# Nanobody variants against a Weeksellaceae DUF4833 protein

A single leucine, projecting from a glycine-rich loop, was the focal point of the modelled binding site on the target, a DUF4833 domain-containing protein from Weeksellaceae. All structures and binding changes described here were computed predictions, and none was measured.

Target sequence: MKSIYLLPLILFSIFVQAQKGYPTPPTSTNRLFYIQHNESKNTFVYDAIFSTKEHLDEQNPVNIYRILYEANGEKKTLTAIQKKLAYGLKIKKKEKNVFLLTLVSYPSQQLILKLNAKKHPVVLTTVNGKEMTLNRVFLKKKSGTGGLSVKLDYILFHGTDKNGNSIQEKIIL

Starting nanobody: QLQLVESGGGLVQAGGSMRLSCAASRNVDVIAVGWHRQAPGKQRELVAKILLDDTEYADSVKGRFTISRDNTKNTVYLQMNSLKVEDTAVYYCAALVAKNRKEYWGQGTQVTVSS

Modelled complex:
Amino acid sequence: MKSIYLLPLILFSIFVQAQKGYPTPPTSTNRLFYIQHNESKNTFVYDAIFSTKEHLDEQNPVNIYRILYEANGEKKTLTAIQKKLAYGLKIKKKEKNVFLLTLVSYPSQQLILKLNAKKHPVVLTTVNGKEMTLNRVFLKKKSGTGGLSVKLDYILFHGTDKNGNSIQEKIIL
Amino acid sequence: QLQLVESGGGLVQAGGSMRLSCAASRNVDVIAVGWHRQAPGKQRELVAKILLDDTEYADSVKGRFTISRDNTKNTVYLQMNSLKVEDTAVYYCAALVAKNRKEYWGQGTQVTVSS
């Protein structure tokens, strides 16, 4: 009986490790997904907000914050320019506990926030014809020379399929 | 039109410190601000930048240089510590303005590190 409680905790820790060389944010029952890129370990985290135990907040269902792994792991809110130009969301309520989310920086990718069968918040998306429960987005920025402009080589979408298997889909830009 | 003016360069001994300043002619929202340098006979290289309010550094300066910004003064700073002769270069300030997506450059300031 004593060993049973240790095994589930170990499995949850293994589940949250995602990318070699990048930190994995601490687990949370409200975790939707997080975004990382190749030029920093700083991580942008998206968590669901509930107004009640059973209902997502209708006015603001997603909390977005940074974990500054390049410093001491400090948590900070998004700056105005990060929200407006990169990591913010446009959110449209479709029905109770169902929202269409789009990233301001990549609006062609539709994300659907809803509760799963166990009443946990999840984000669903389809990439290259494959549906996933999203857990991580990785941005591969092109190496720049001589300037400040940023262009992407590709976007990796990490998630799980309907069977719970890890899957990864790449969009080349 | 936005103008960027660097100041604070000059001669410094190896192991010393120096702070560069970059003053903007007006207050604008930027996607990025940063410092580049060009040593004689070499290509211009990024030293440090603030991109979407996150800092990034070239590997050669990590732990020695710090970029910062004072929005009340429309000024970006580069604090350079533990200077090496290899840091000798003309240092340029640059900004990528959010509204028009244009990149603006200063005229440069010379930094010379003597052994």

Residues were numbered sequentially along each chain, not by an antibody convention. That leucine, target Leu148, lay among binder Ala32, His36, Lys49, Ala94, Leu96 and Glu103. In the binder's CDR2, Leu52 rested against a target helix, Asp53 hydrogen-bonded to target Thr79, and Lys49 and Asp54 formed salt bridges with target Glu39 and Arg66, respectively.

All mutations were in the nanobody. Each variant was built on and compared with the baseline, the best design up to that point.

## Ala94Pro + Arg101Tyr

In CDR3, Ala94 touched target Leu148, while Arg101 had no consistent partner. The variant was predicted to bind far worse and was dropped. It could not be placed reliably on the target. Proline, which lacks a backbone amide hydrogen, may have distorted the base of CDR3, although its effect was not separated from the tyrosine's.

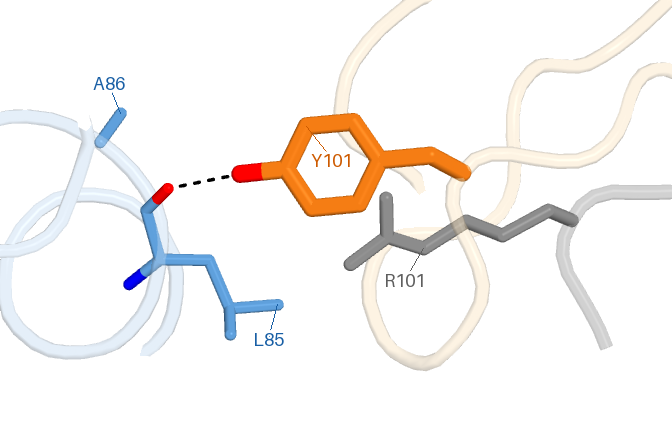
Arg101Tyr, with the old side chain in gray, the new one in orange and target Leu85 and Ala86 in blue. Dashes in these pictures mark polar contacts in a single prediction; some don't hold up in repeat predictions, and the text doesn't count them.

## Glu56Phe + Glu103Asn

Glu56 in CDR2 lay against target Glu39, and Glu103 in CDR3 contacted target Gly147 and Leu148. Predicted binding was far better, and this variant became the baseline. Phe56 packed against Glu39, Asn103 kept a hydrogen bond to the Leu148 backbone, and binder Leu96 reached target Ser149. Relief of repulsion between neighbouring carboxylates was a likely contributor.

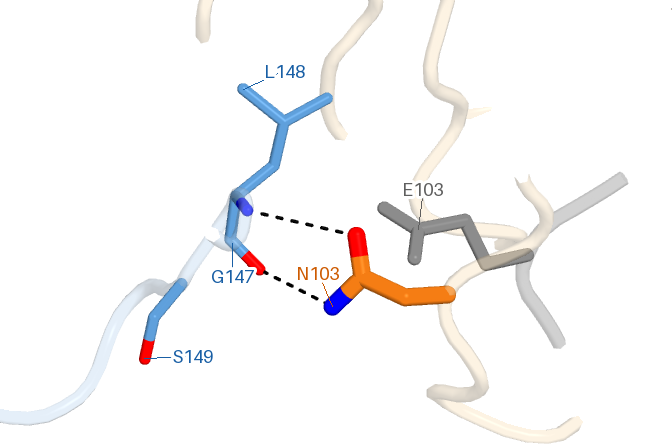
Glu103Asn beside target Gly147, Leu148 and Ser149.

## Asp53Met + Asp54Leu

In CDR2, Asp53 hydrogen-bonded to target Thr79 and touched Ile81, while Asp54 now only grazed target Asn42, Phe44 and Gln82. The pair was predicted to bind far worse and was not kept. No dependable bound arrangement emerged, possibly because two hydrophobic side chains could not satisfy this largely polar patch.

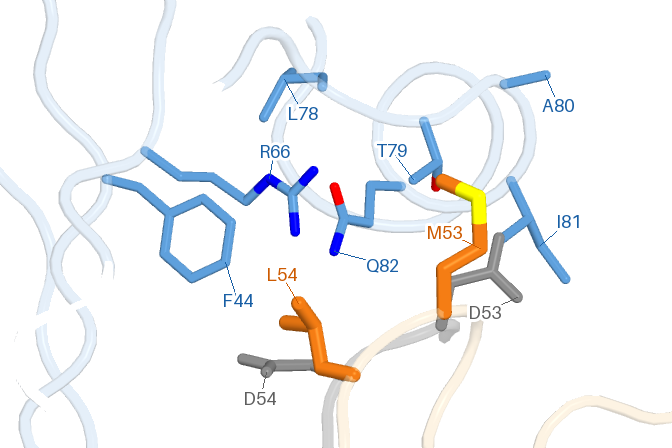
Asp53Met + Asp54Leu laid onto the baseline pose, with target Phe44, Arg66 and Leu78 through Gln82.

## Phe56Asn + Asn103Glu

Phe56 rested on target Glu39, and Asn103 bonded to the backbone of target Leu148. Predicted binding was essentially unchanged, so the baseline stood. Asn56 hydrogen-bonded to the Glu39 backbone, and Glu103 resumed its original contacts. This variant differed from the starting design only at position 56, suggesting that removing that negative charge explained most of the earlier gain and that an aromatic ring was unnecessary.

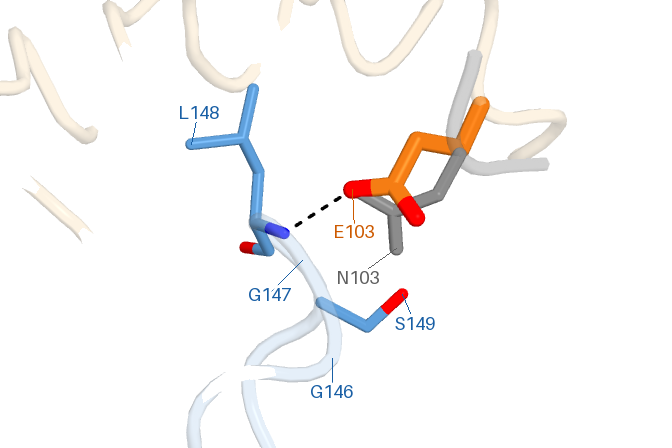
Asn103Glu with target Gly146 through Ser149.

## Gly34Val + Asn103Tyr

Gly34 in CDR1 scarcely reached target Leu148, whose backbone bonded to binder Asn103. The variant was predicted to bind far worse and was discarded. Both new side chains touched Leu148, but the hydrogen bond disappeared and binder His36 and Ala94 lost contact with the leucine. The added bulk may have unseated it from its pocket.

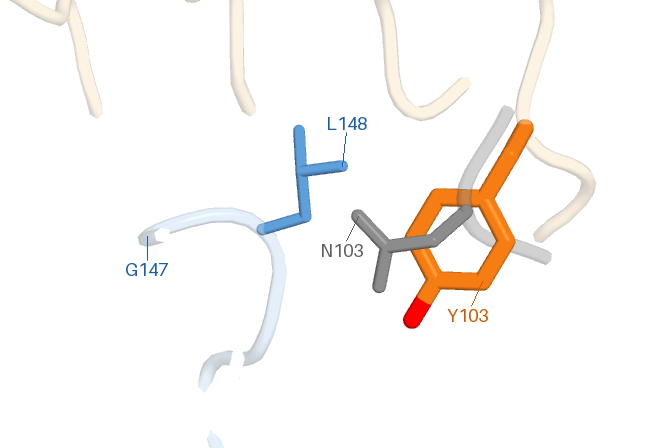
Asn103Tyr next to target Gly147 and Leu148.

## Lys49Arg + Leu96Ile

Lys49 paired with target Glu39 and flanked Leu148, while Leu96 in CDR3 touched target Leu148 and Ser149. These conservative mutations gave worse predicted binding and were not retained. Both positions kept their partners, but binder Asn103 lost its hydrogen bond and packing with Leu148. The pocket appeared sensitive to shape even when charge and hydrophobicity were preserved.

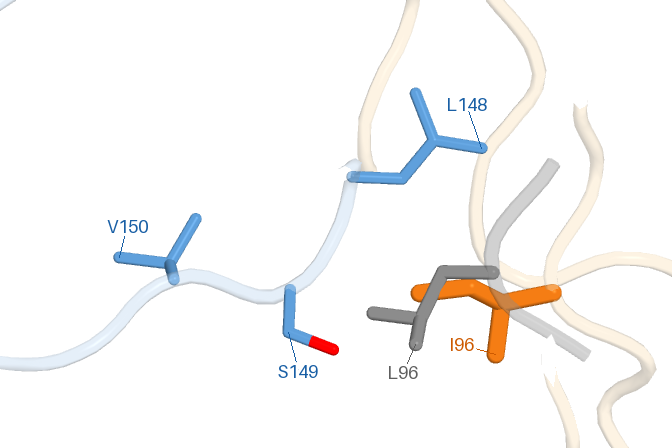
Leu96Ile with target Leu148, Ser149 and Val150.

## Gly34Leu + Ala94Gly

Gly34 lay at the edge of contact with target Leu148, and Ala94 packed directly against it. The variant was predicted to bind worse, leaving the baseline in place. Leu34 reached target Gly147 and Leu148, but Gly94 offered little. Binder Ala32, His36 and Lys49 lost the leucine while Trp105 gained it, suggesting that it had shifted to a poorer seat.

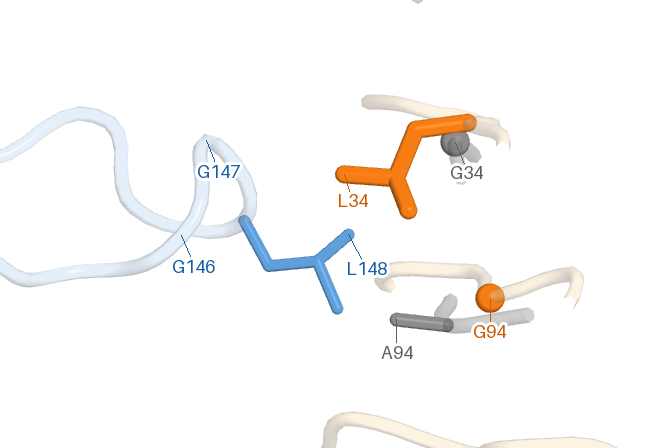
Gly34Leu + Ala94Gly around target Gly146, Gly147 and Leu148.

## Val33Thr + Asp53Leu

Val33 in CDR1 only brushed target Leu148, whereas Asp53 bonded to target Thr79 and touched Ile81. Predicted binding was far worse, and neither mutation was kept. Thr33 remained peripheral, and Leu53 touched Thr79 without a hydrogen bond. Loss of that bond was a plausible cause, though Thr33 might also have disturbed the nanobody's own packing.

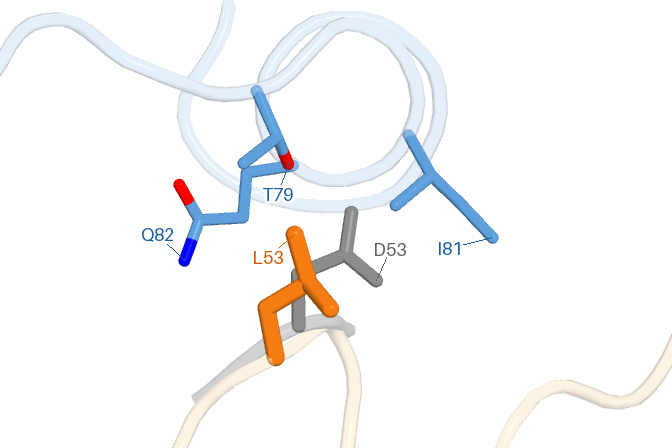
Asp53Leu near target Thr79, Ile81 and Gln82.

## Leu52Phe + Asn103Glu

Leu52 lay on Ile81 and Leu85 of the target helix, with a backbone hydrogen bond to Gln82, and Asn103 held target Leu148. This combination was predicted to bind worse and was set aside. Glu103 kept the bond to Leu148. Phe52 touched target Ile81, Gln82 and Ala86 but lacked the backbone bond, and binder Asp53 lost its bond to target Thr79. In this context, fitting the ring seemed to cost CDR2 its polar contacts.

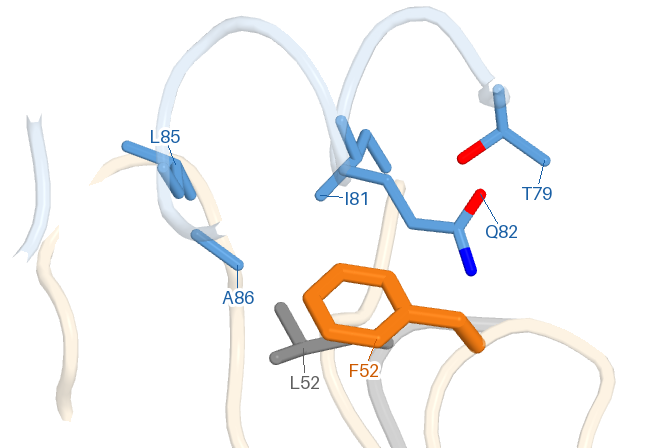
Leu52Phe with target Thr79, Ile81, Gln82, Leu85 and Ala86.

## Ala32Tyr + Lys49Met

Ala32 in CDR1 and Lys49 both bordered target Leu148, and the lysine also paired with target Glu39. The variant was predicted to bind far worse and was dropped. Its position on the target was uncertain. Methionine could not form the salt bridge, and tyrosine may have crowded the pocket.

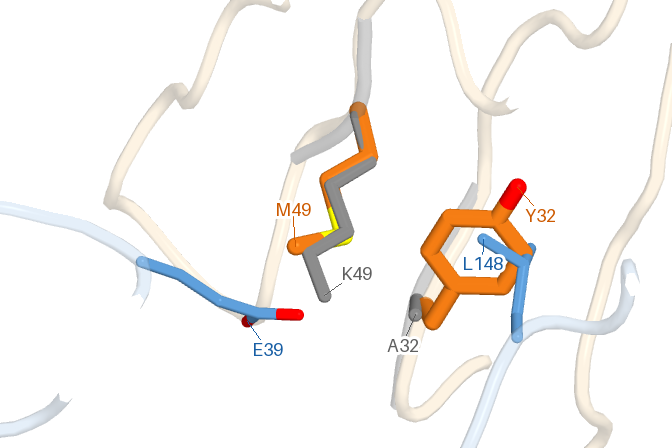
Ala32Tyr + Lys49Met superimposed on the baseline pose, with target Glu39 and Leu148.

## Leu52Phe + Asp54Glu

Leu52 contacted the target helix, while Asp54 only skimmed target Asn42, Phe44 and Gln82. This pair was predicted to bind far better and became the baseline. Glu54 hydrogen-bonded to target His37 and Asn42 and packed against Phe44. Phe52 kept the backbone bond to Gln82 and touched target Leu85, Ala86 and Val150. Glutamate's extra methylene probably brought the carboxylate within reach of its partners, although neither mutation was tested alone.

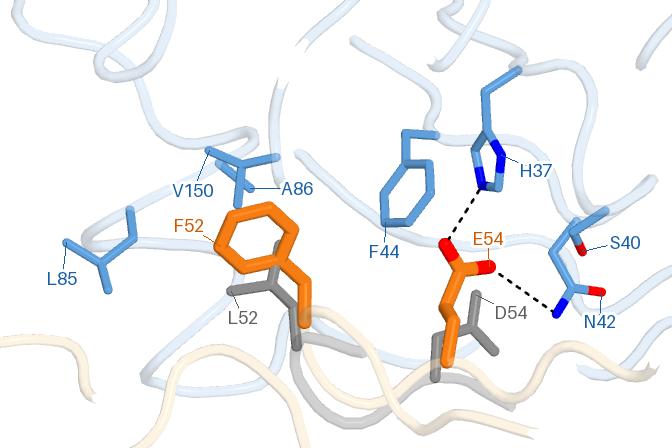
Leu52Phe + Asp54Glu among target His37, Ser40, Asn42, Phe44, Leu85, Ala86 and Val150.

## Asp29Glu + Thr55Pro

Neither Asp29 in CDR1 nor Thr55 in CDR2 made a lasting contact with the target. Predicted binding was better, and both mutations were carried forward. Glu29 touched target Ile81 and formed a salt bridge with Lys84, while Pro55 stayed out of the interface. The longer acid's reach may have helped, as may stiffening of CDR2 by proline.

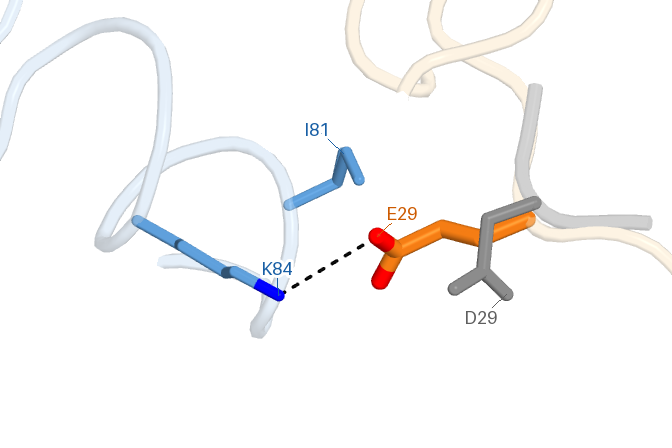
Asp29Glu beside target Ile81 and Lys84.

## Leu51Trp + Asp53Ser

In this baseline, Leu51 in CDR2 touched target Lys141, and Asp53 bonded to target Thr79. The variant was predicted to bind far worse and was discarded. Ser53 preserved the hydrogen bond, and Trp51 kept Lys141 while adding a bond to the backbone of target Ser149. These contacts did not explain the loss.

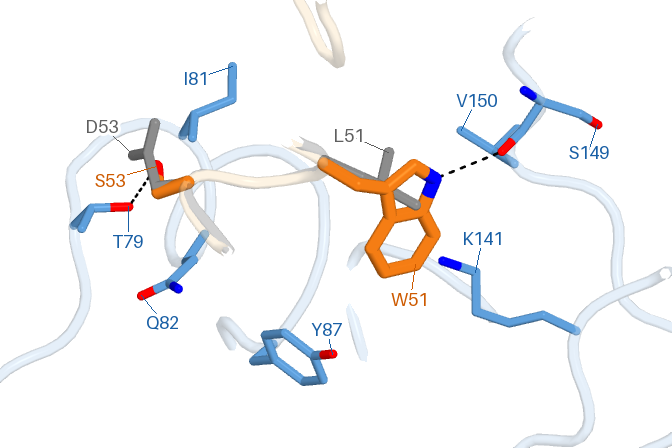
Leu51Trp + Asp53Ser with target Thr79, Ile81, Gln82, Tyr87, Lys141, Ser149 and Val150.

## Asp53Met + Phe56His

Asp53 engaged target Thr79, and Phe56 lay against target Glu39. Predicted binding became far worse, so the baseline held. His56 still touched Glu39 and bonded to its backbone, much as the tolerated Asn56 had. Met53 touched Thr79 but made no hydrogen bond, which made it the likelier cause.

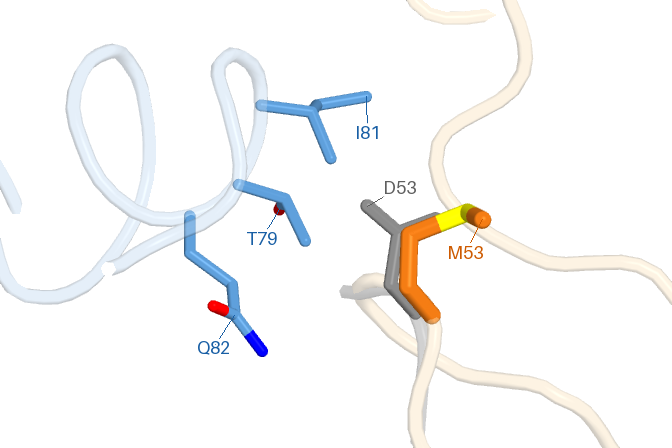
Asp53Met near target Thr79, Ile81 and Gln82.

## Glu29Tyr + Val30Trp

In CDR1, Glu29 paired with target Lys84 and touched Ile81, which binder Val30 only grazed. The doubly aromatic variant was predicted to bind far worse and was not kept. No reliable complex was obtained. Removal of the salt bridge and crowding beside the target helix were both possible reasons.

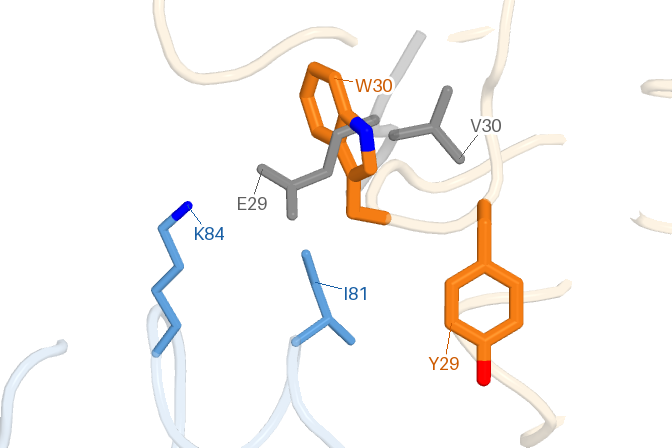
Glu29Tyr + Val30Trp overlaid on the baseline pose, with target Ile81 and Lys84.

## Val33Met + Lys49Trp

Val33 was marginal to target Leu148, while Lys49 contacted both that leucine and target Glu39. Far worse binding was predicted, and the variant was dropped. It found no well-defined placement. As with Lys49Met, the charge facing Glu39 was gone, and the large indole may also have obstructed the pocket.

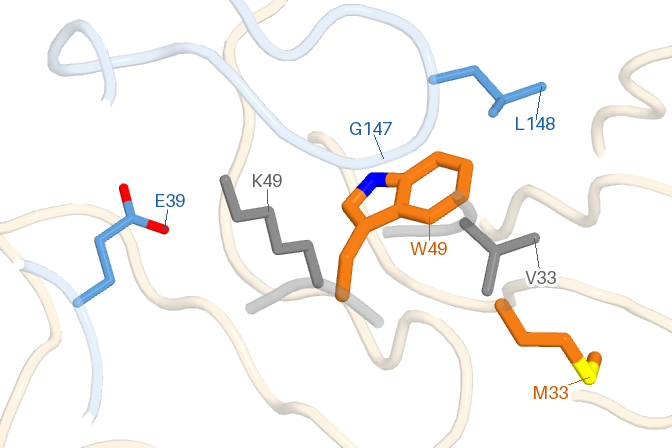
Val33Met + Lys49Trp with target Glu39, Gly147 and Leu148.

## Val30Thr + Asn103Glu

Val30 lightly touched target Ile81, and Asn103 bonded to the backbone of target Leu148. The variant was predicted to bind far worse, and the baseline remained. Without a trustworthy pose, contacts offered no explanation. Glu103 had been tolerated alongside Asn56, so either Thr30 disturbed CDR1 or the glutamate suited this background less well, or perhaps both.

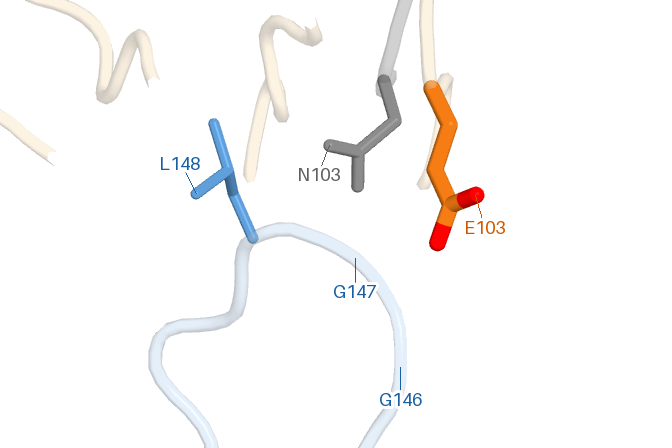
Asn103Glu laid onto the baseline pose, with target Gly146, Gly147 and Leu148.

## Phe52Met + Glu54Gln

Phe52 covered target Leu85, Ala86 and Val150, while Glu54 bonded to target His37, Ser40 and Asn42 and touched Phe44. This pair was predicted to bind far worse and was not retained. Met52 kept the backbone bond to target Gln82 but lost Leu85, and Gln54 made none of the glutamate's hydrogen bonds. Since glutamine matches glutamate in length, the patch probably favored the charge as well as the reach.

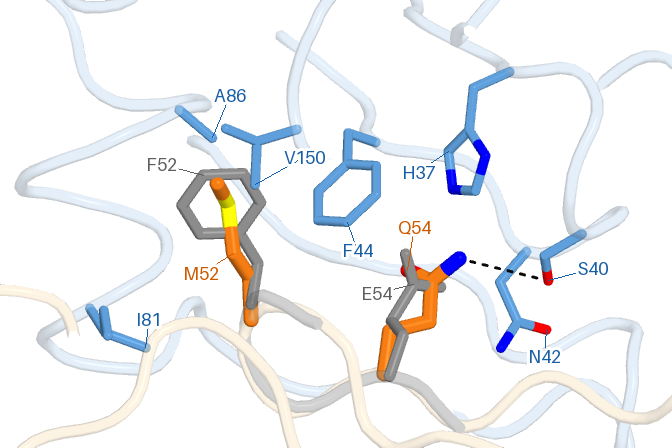
Phe52Met + Glu54Gln among target His37, Ser40, Asn42, Phe44, Ile81, Ala86 and Val150.

## Asp29Glu + Leu52Phe + Asp54Glu + Thr55Pro + Glu56Phe + Glu103Asn

The best design overall combined these mutations. It was predicted to bind far better than the starting nanobody, with a confidently modelled interface.

Final nanobody: QLQLVESGGGLVQAGGSMRLSCAASRNVEVIAVGWHRQAPGKQRELVAKILFDEPFYADSVKGRFTISRDNTKNTVYLQMNSLKVEDTAVYYCAALVAKNRKNYWGQGTQVTVSS

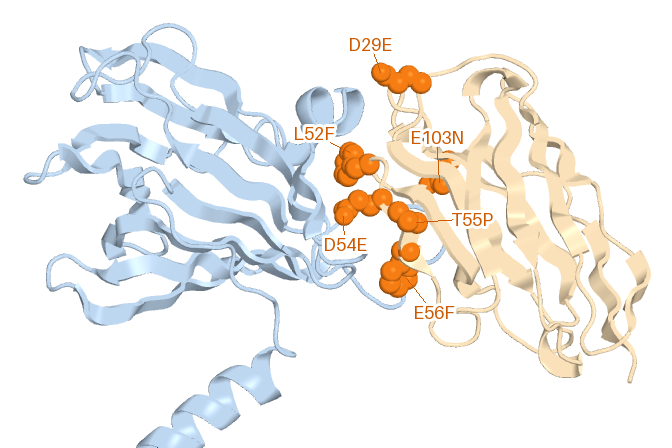
The final complex, with the target in pale blue, the binder in pale orange and side chains that differ from the start as orange spheres.

## What the predictions favored

The predictions favored an uncrowded pocket for target Leu148, lined by binder Ala32, His36, Lys49, Ala94 and Leu96, with Gly34 leaving room and Trp105 against target Gly147. Binder position 103 suited a side chain able to hydrogen-bond to the leucine's backbone. Facing target Glu39, the preferred arrangement was lysine at 49 and a neutral residue, phenylalanine or asparagine, at 56.

Acids were favored where they reached partners: binder Glu29 at target Lys84, Asp53 at target Thr79, and Glu54 at target His37, Ser40 and Asn42. Position 52 suited a hydrophobic residue that lay on the target helix while keeping its backbone bond, as phenylalanine did alongside Glu54.

The changes to avoid were added bulk or reshaping around the leucine pocket, an acid at 56, and replacement of Lys49, Asp53 or the glutamates at 29 and 54. Because mutations came in pairs, most of these single-position preferences remained inferences from predicted binding.